Scientist: The target is a 2'-5' RNA ligase from Pseudomonadota.

Target sequence: MPTLLAQARADELQRHLARLTGHEQARVRPYGKHLLIQMHRGDDVDTVARLTELARNRYTAAFRSHTGRWEPLPINGDLAQAADSVATLLAPFLTAE

Starting minibinder: MEKLKKLFKGWPPIGLVKLINTMGRKIEDTLEHPKPGSARRALSLLRIMEAVEEVLIQEVKRRGAKEFYKTVKKIEKWVKKLRKEVFEFIKSQ

Predicted starting complex, target first:
């Protein structure tokens, strides 16, 4: 079960993504030190990316490849910075349907 | 695009290849299952894919990473093919 802090970070990231993308289909699920970014497209859930906490308020990111593996991105920053970088770089994967 | 290219400067070629593969497959899916807005989505994906391709080519040359030479040639052909398909799709709208 996620901690209250982990859920709060997930909610914060979700708010950033909603602001950055202009829609509510990007949802965030805490998973250990990761924050999974999932696109909810009707009945389908597509896990696109994740942020990983490396230290207090320092995040890196990865995208999910076509083989289902986590591939790192050159992203490092606080939660807001990492969210902005992910939304910019992976914009085509975060569009609403 | 220069901001995007700076982000990837010095990034490992294998990471760039994997991102290119993911973007290319998304273009193909977009063209195969068209919806309102597919033309804009496909064009946006293509522009990012082309930028990452440019960085990949530069990094492979800079590192002398001979193990990626065949992969780069395959990617160049694939990007050219997808570019033609995207623009043919746009014309058909």
């Amino acid at each position: 079960m996620p901690t209250l802090l982990a859920q709060a970070r997930a909610d914060e990231l979700q708010r950033h993504l909603a602001r950055l993308t202009g829609h509510e289909q990007a949802r965030v699920r805490p998973y250990g030190k990761h924050l999974l970014i999932q696109m909810h497209r009707g009945d389908d859930v597509d896990t696109v990316a994740r942020l990983t906490e490396l230290a207090r308020n320092r995040y890196t990111a990865a995208f999910r490849s076509h083989t289902g593996r986590w591939e790192p991105l050159p992203i490092n920053g606080d939660l807001a910075q990492a969210a902005d970088s992910v939304a910019t770089l992976l914009a085509p994967f975060l569009t609403a349907e | 695009m220069e901001k995007l290219k700076k982000l990837f400067k010095g990034w490992p070629p294998i990471g760039l290849v994997k991102l290119i593969n993911t973007m290319g497959r998304k273009i193909e899916d977009t063209l195969e299952h068209p919806k309102p807005g597919s033309a804009r989505r496909a064009l946006s994906l293509l522009r990012i894919m082309e930028a990452v391709e440019e960085v990949l080519i530069q990094e492979v040359k800079r590192r002398g990473a001979k193990e990626f030479y065949k992969t780069v040639k395959k990617i160049e052909k694939w990007v050219k093919k997808l570019r033609k398909e995207v623009f043919e799709f746009i014309k058909s709208q």

Every structure and outcome here is computed, and none is measured. What does I48S do in the first trial?

Colleague: It gives a far better predicted binder and becomes the parent, the design that further mutations build on. In binder helix 3, Ser48 meets target Pro92 as isoleucine does, while binder Leu7 loses target Pro74. The smaller side chain may relieve crowding, though the contacts alone don't explain the gain.

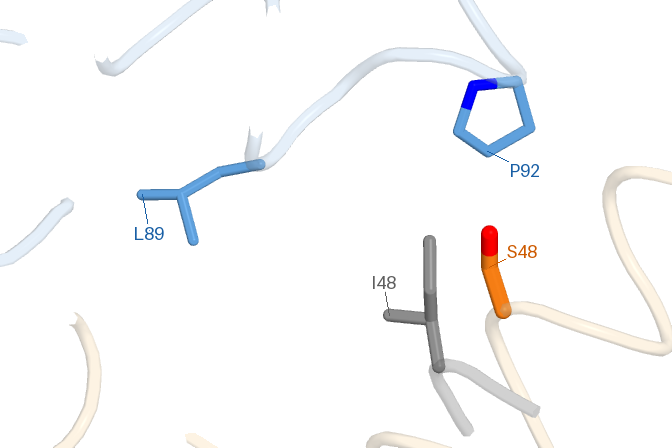
I48S near target Leu89 and Pro92, with the old side chain gray, the new one orange and target residues blue. These views use one predicted model apiece and draw its polar contacts as dashes; the text follows the consensus of the predictions, so the two can differ.

Scientist: What about G15T, in helix 2?

Colleague: It is predicted to bind worse, so glycine stays. Binder Gly15 has no steady partner, and threonine only grazes target Pro72. Nearby contacts shift: some form, but binder Phe8 loses target Pro74 and binder Thr22 loses target Phe63. The added bulk may unsettle its neighbours.

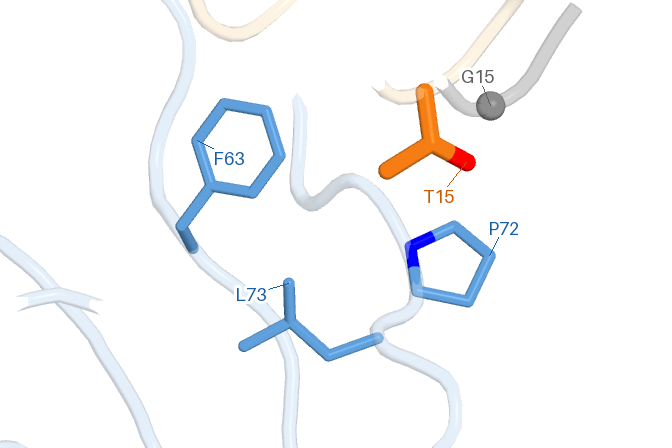
G15T near target Phe63, Pro72 and Leu73.

Scientist: And R41K, in helix 3?

Colleague: It is predicted to be neutral and isn't kept. Lysine preserves both the salt bridge to target Glu97 and the unfavorable closeness to target Arg41, another positive charge.

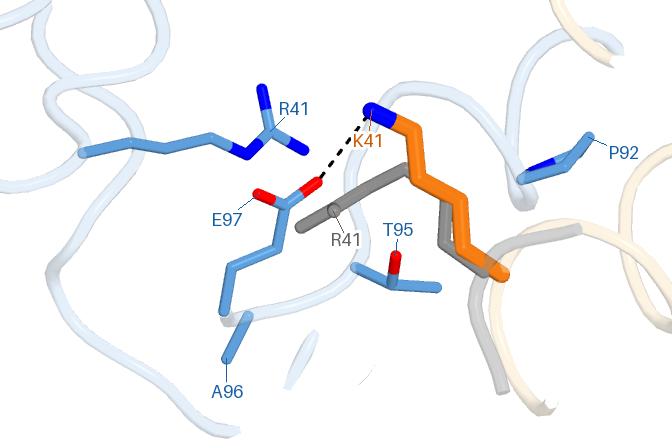
R41K near target Arg41, Thr95 and Glu97.

Scientist: How does T22Y fare in helix 2?

Colleague: It is a poorer predicted binder and is dropped. Tyrosine retains threonine's contacts with target Phe63, Ser65 and Phe93 and adds a hydrogen bond to the backbone of target Arg64. Accommodating the large ring may cost more than that bond returns.

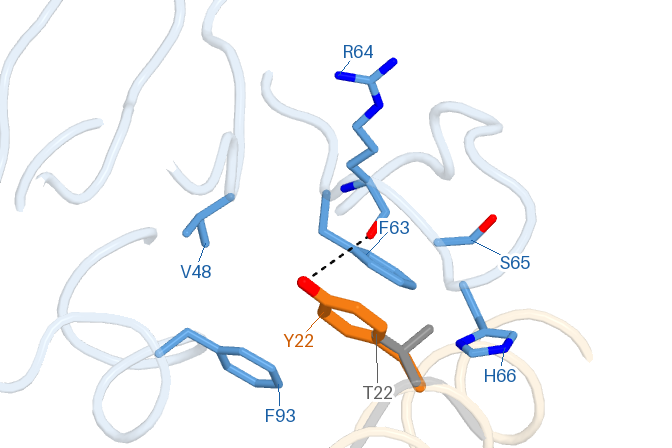
T22Y among target Phe63, Arg64, Ser65 and Phe93.

Scientist: What happens with R41T?

Colleague: It ties with the parent by the score, so arginine stays. The short, uncharged threonine just brushes target Thr95. It gives up both attraction to target Glu97 and repulsion from target Arg41, which may cancel out.

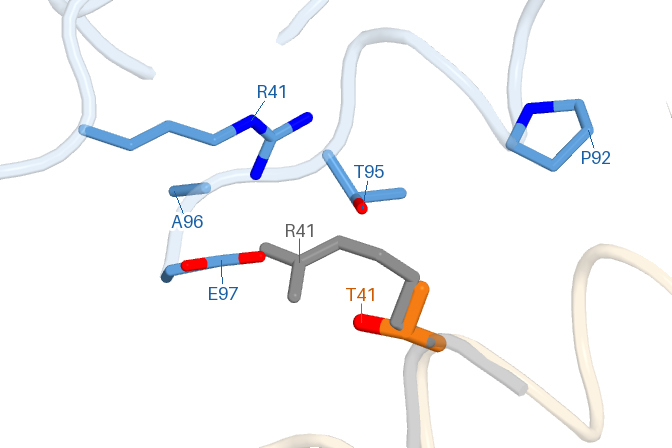
R41T near target Arg41, Thr95 and Glu97.

Scientist: And L4K, in helix 1?

Colleague: Predicted binding is about the same, and leucine stays. Binder Leu4 only skims target Leu89, while lysine lies against target Thr88, so there seems to be little hydrophobic contact to lose.

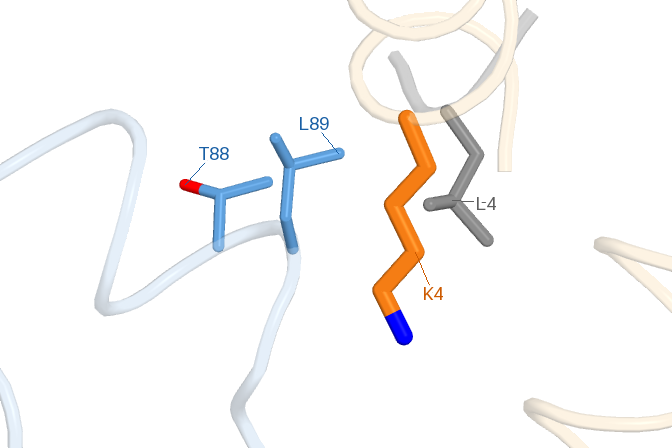
L4K beside target Thr88 and Leu89.

Scientist: What does R41H do?

Colleague: It is predicted to be neutral too, and is left out. Histidine replaces arginine's mixed charge interactions with a hydrogen bond to target Thr95. This position appears to accept quite different polar side chains.

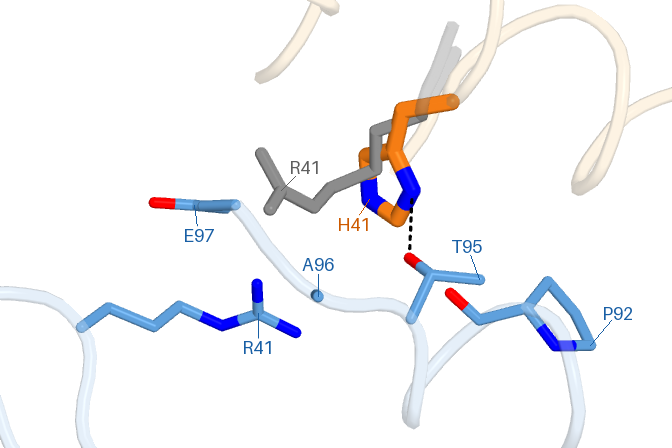
R41H near target Arg41, Thr95 and Glu97.

Scientist: How about R25Y, in helix 2?

Colleague: It is far superior by the score and joins I48S in the parent. Both side chains lie against target His66, but with tyrosine present, binder Thr22 gains hydrogen bonds to that histidine's backbone and side chain. The aromatic ring plausibly holds this target loop in place better than flexible arginine does.

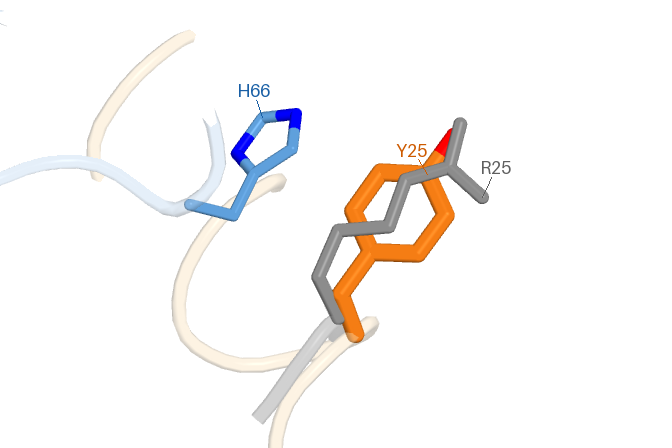
R25Y beside target His66.

Scientist: What comes of W11I/T22W?

Colleague: The pair is predicted to bind far worse and is discarded. In the binder's loop, Trp11 spans target Pro72, Leu73 and Pro74, whereas isoleucine reaches only Pro74. Binder Trp22 newly reaches target Val48 and Leu90 but forfeits threonine's hydrogen bonds to target His66. Either mutation could be responsible, or both.

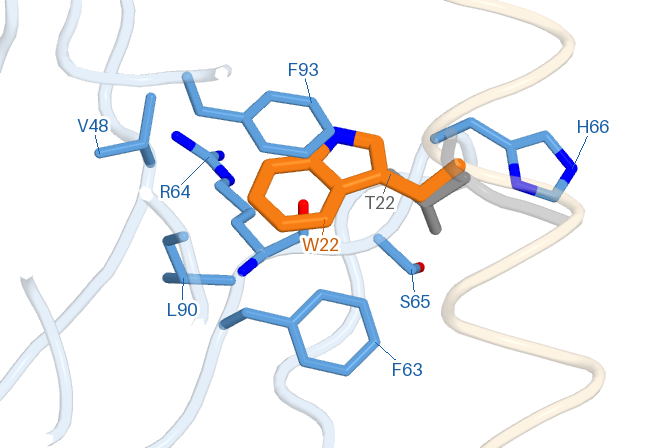
T22W among target Val48, Phe63, His66, Leu90 and Phe93.

Scientist: And R41K on the current parent?

Colleague: Again it is predicted to be neutral, and arginine remains. Either positive side chain pairs with target Glu97 while sitting near target Arg41.

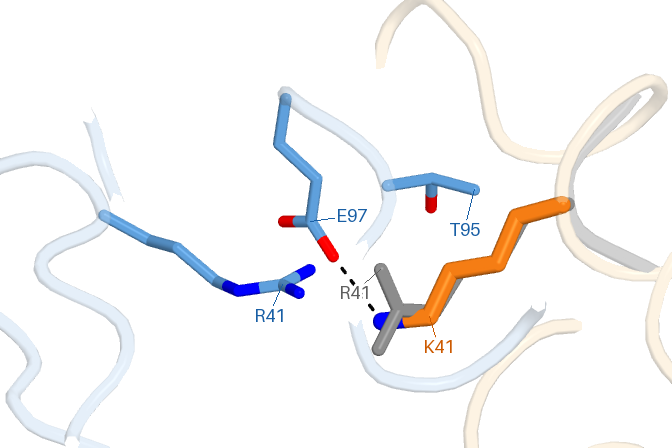
R41K near target Arg41, Thr95 and Glu97.

Scientist: What does M23V do in helix 2?

Colleague: It makes a far poorer predicted binder, so methionine stays. Valine still touches target Phe93, but binder Thr22 loses its hydrogen bond to the side chain of target His66. A short, branched residue may fill the space less well than long, pliable methionine, disturbing the position next door.

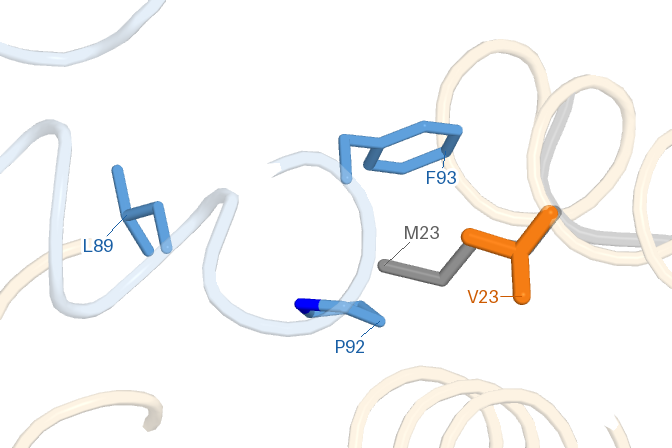
M23V near target Leu89, Pro92 and Phe93.

Scientist: How does Y25T compare?

Colleague: It is inferior by the score and isn't kept. Threonine still contacts target His66, but presumably offers the histidine ring less surface than tyrosine's flat face.

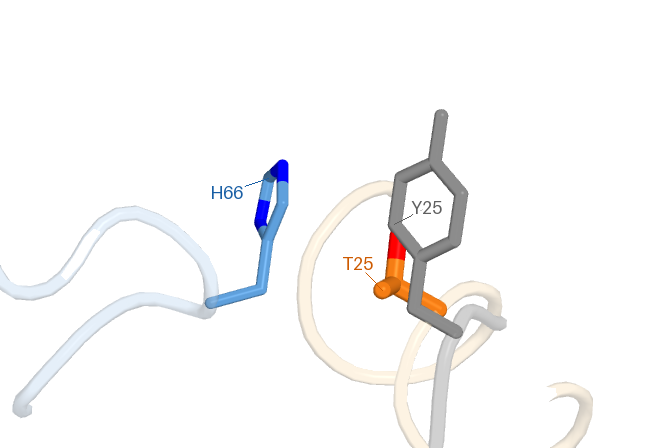
Y25T beside target His66.

Scientist: And Y25P?

Colleague: That is predicted to be strongly deleterious, so tyrosine remains. Proline also touches target His66, but the hydrogen bond from binder Thr22 to that side chain disappears. Proline lacks both an aromatic face and a backbone amide hydrogen, and probably distorts helix 2.

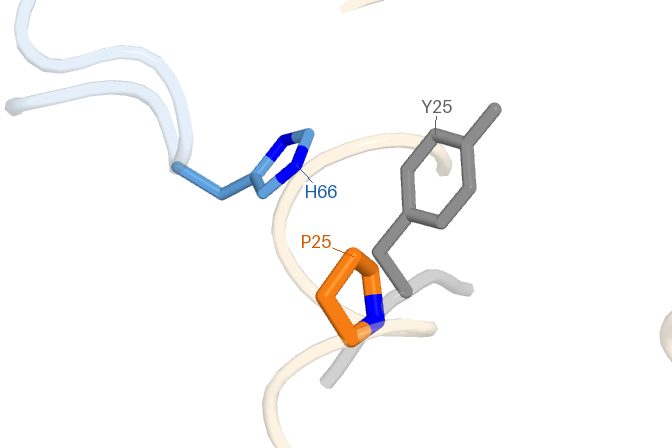
Y25P beside target His66.

Scientist: What about L19I, in the same helix?

Colleague: It is predicted to bind better and enters the parent. Both isomers rest against target Phe63, so the contacts don't explain the difference. Isoleucine's branching may simply fit this hydrophobic surface more closely.

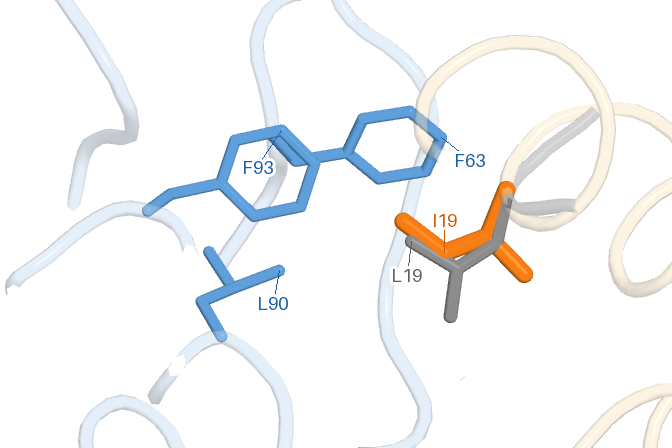
L19I near target Phe63, Leu90 and Phe93.

Scientist: How does F8V/G15T turn out?

Colleague: The pair is predicted to be beneficial, and both mutations carry forward. In binder helix 1, Phe8 contacts target Leu73, Pro74 and Leu89, while valine only grazes Leu89. Binder Thr15 lightly meets target Pro72, Leu73 and Pro74, where glycine has no steady contact. Binder Trp11 trades target Pro72 for Ile75 and Leu89, binder Ile19 gains target Leu73, and binder Ser48 leaves target Pro92.

G15T alone is inferior by the score on an earlier parent, so shrinking binder residue 8 may make room for it. But F8V has no trial of its own and the parent has changed, so neither gets individual credit.

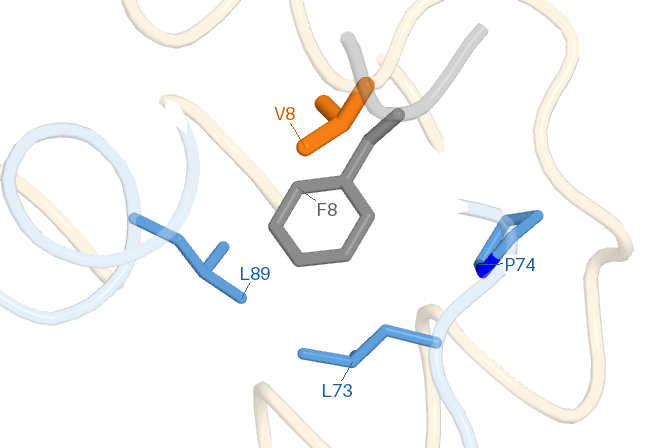
F8V near target Leu73, Pro74 and Leu89.

Scientist: And K3R, in helix 1?

Colleague: It is level with the parent by the score, so lysine stays. Both form a salt bridge with target Asp84. Arginine turns a packing contact with target Thr88 into a hydrogen bond, to no evident advantage.

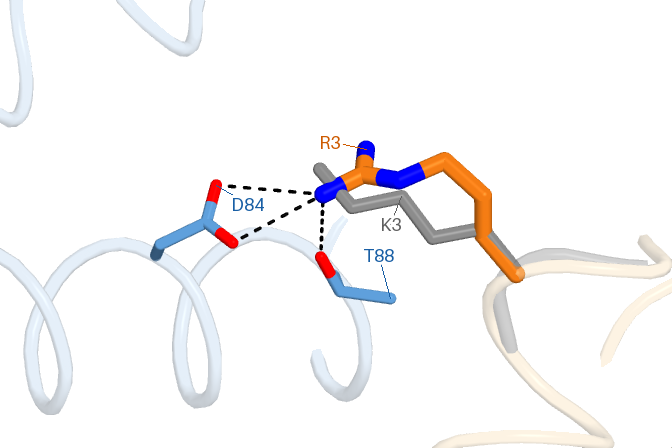
K3R beside target Asp84 and Thr88.

Scientist: What does K26M/L45K do?

Colleague: Together they are predicted to be neutral, and neither is kept. Binder residue 26, in helix 2, still touches target Phe93, and binder residue 45, in helix 3, still meets target Pro92 and Phe93. Lysine's hydrocarbon stem may stand in for a hydrophobic side chain, though opposing effects could also cancel.

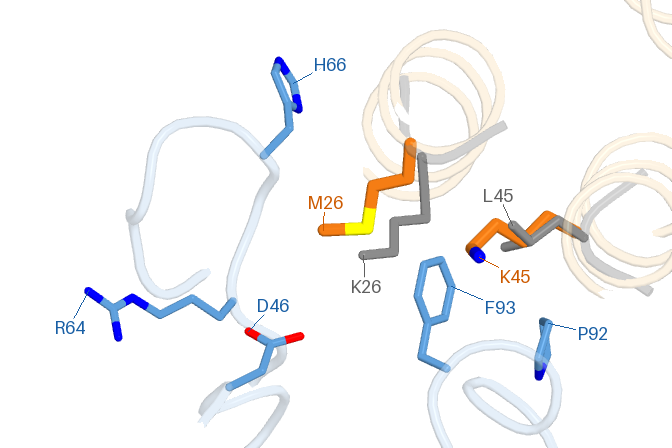
K26M/L45K near target His66, Pro92 and Phe93.

Scientist: And I19S/K26W?

Colleague: That variant is a far poorer predicted binder and is dropped. Binder Ile19 nestles against target Phe63, Leu73 and Leu89, whereas small, polar serine scarcely reaches Phe63 and Leu89. Binder Trp26 keeps lysine's contact with target Phe93, and binder Arg41 loses a hydrogen bond to target Thr95. Lost hydrophobic packing is a plausible cause, but tryptophan's bulk can't be excluded.

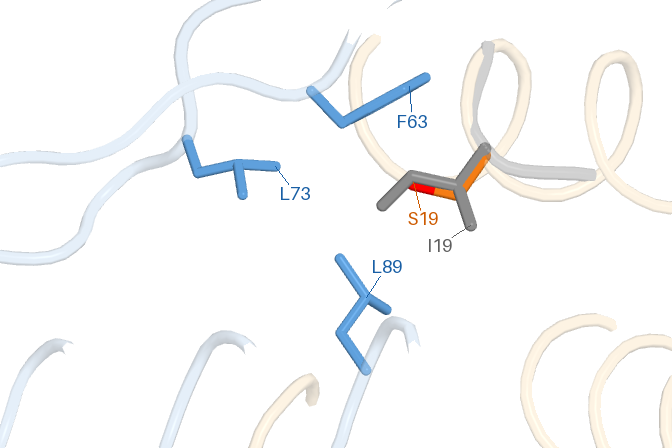
I19S near target Phe63, Leu73 and Leu89.

Scientist: Which design is best overall?

Colleague: The one carrying F8V/G15T/L19I/R25Y/I48S, which is predicted to bind far better than the start and has a confidently modelled interface.

Its sequence: MEKLKKLVKGWPPITLVKIINTMGYKIEDTLEHPKPGSARRALSLLRSMEAVEEVLIQEVKRRGAKEFYKTVKKIEKWVKKLRKEVFEFIKSQ

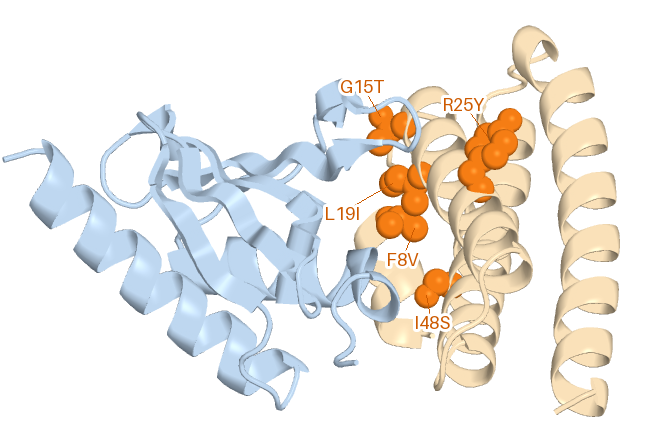
The final complex, with the target pale blue, the binder pale orange and side chains that differ from the start as orange spheres.

Scientist: What does this target want from a binder?

Colleague: The predictions favor a close fit between binder helix 2 and target Phe63, Phe93 and His66. On the binder, that means branched, hydrophobic Ile19, small, hydrogen-bonding Thr22, long, flexible Met23 and aromatic Tyr25. They also favor serine over isoleucine at binder position 48, and Val8 with Thr15 as a pair, alongside Trp11 lying across the target loop from Leu73 to Ile75. Binder positions 3, 4 and 41 tolerate the substitutions tried.

They disfavor large aromatics at binder position 22, valine at 23, threonine or proline at 25, and Thr15 with Phe8 still present. Shrinking binder Trp11 or Ile19 also looks risky, although that evidence comes only from paired mutations.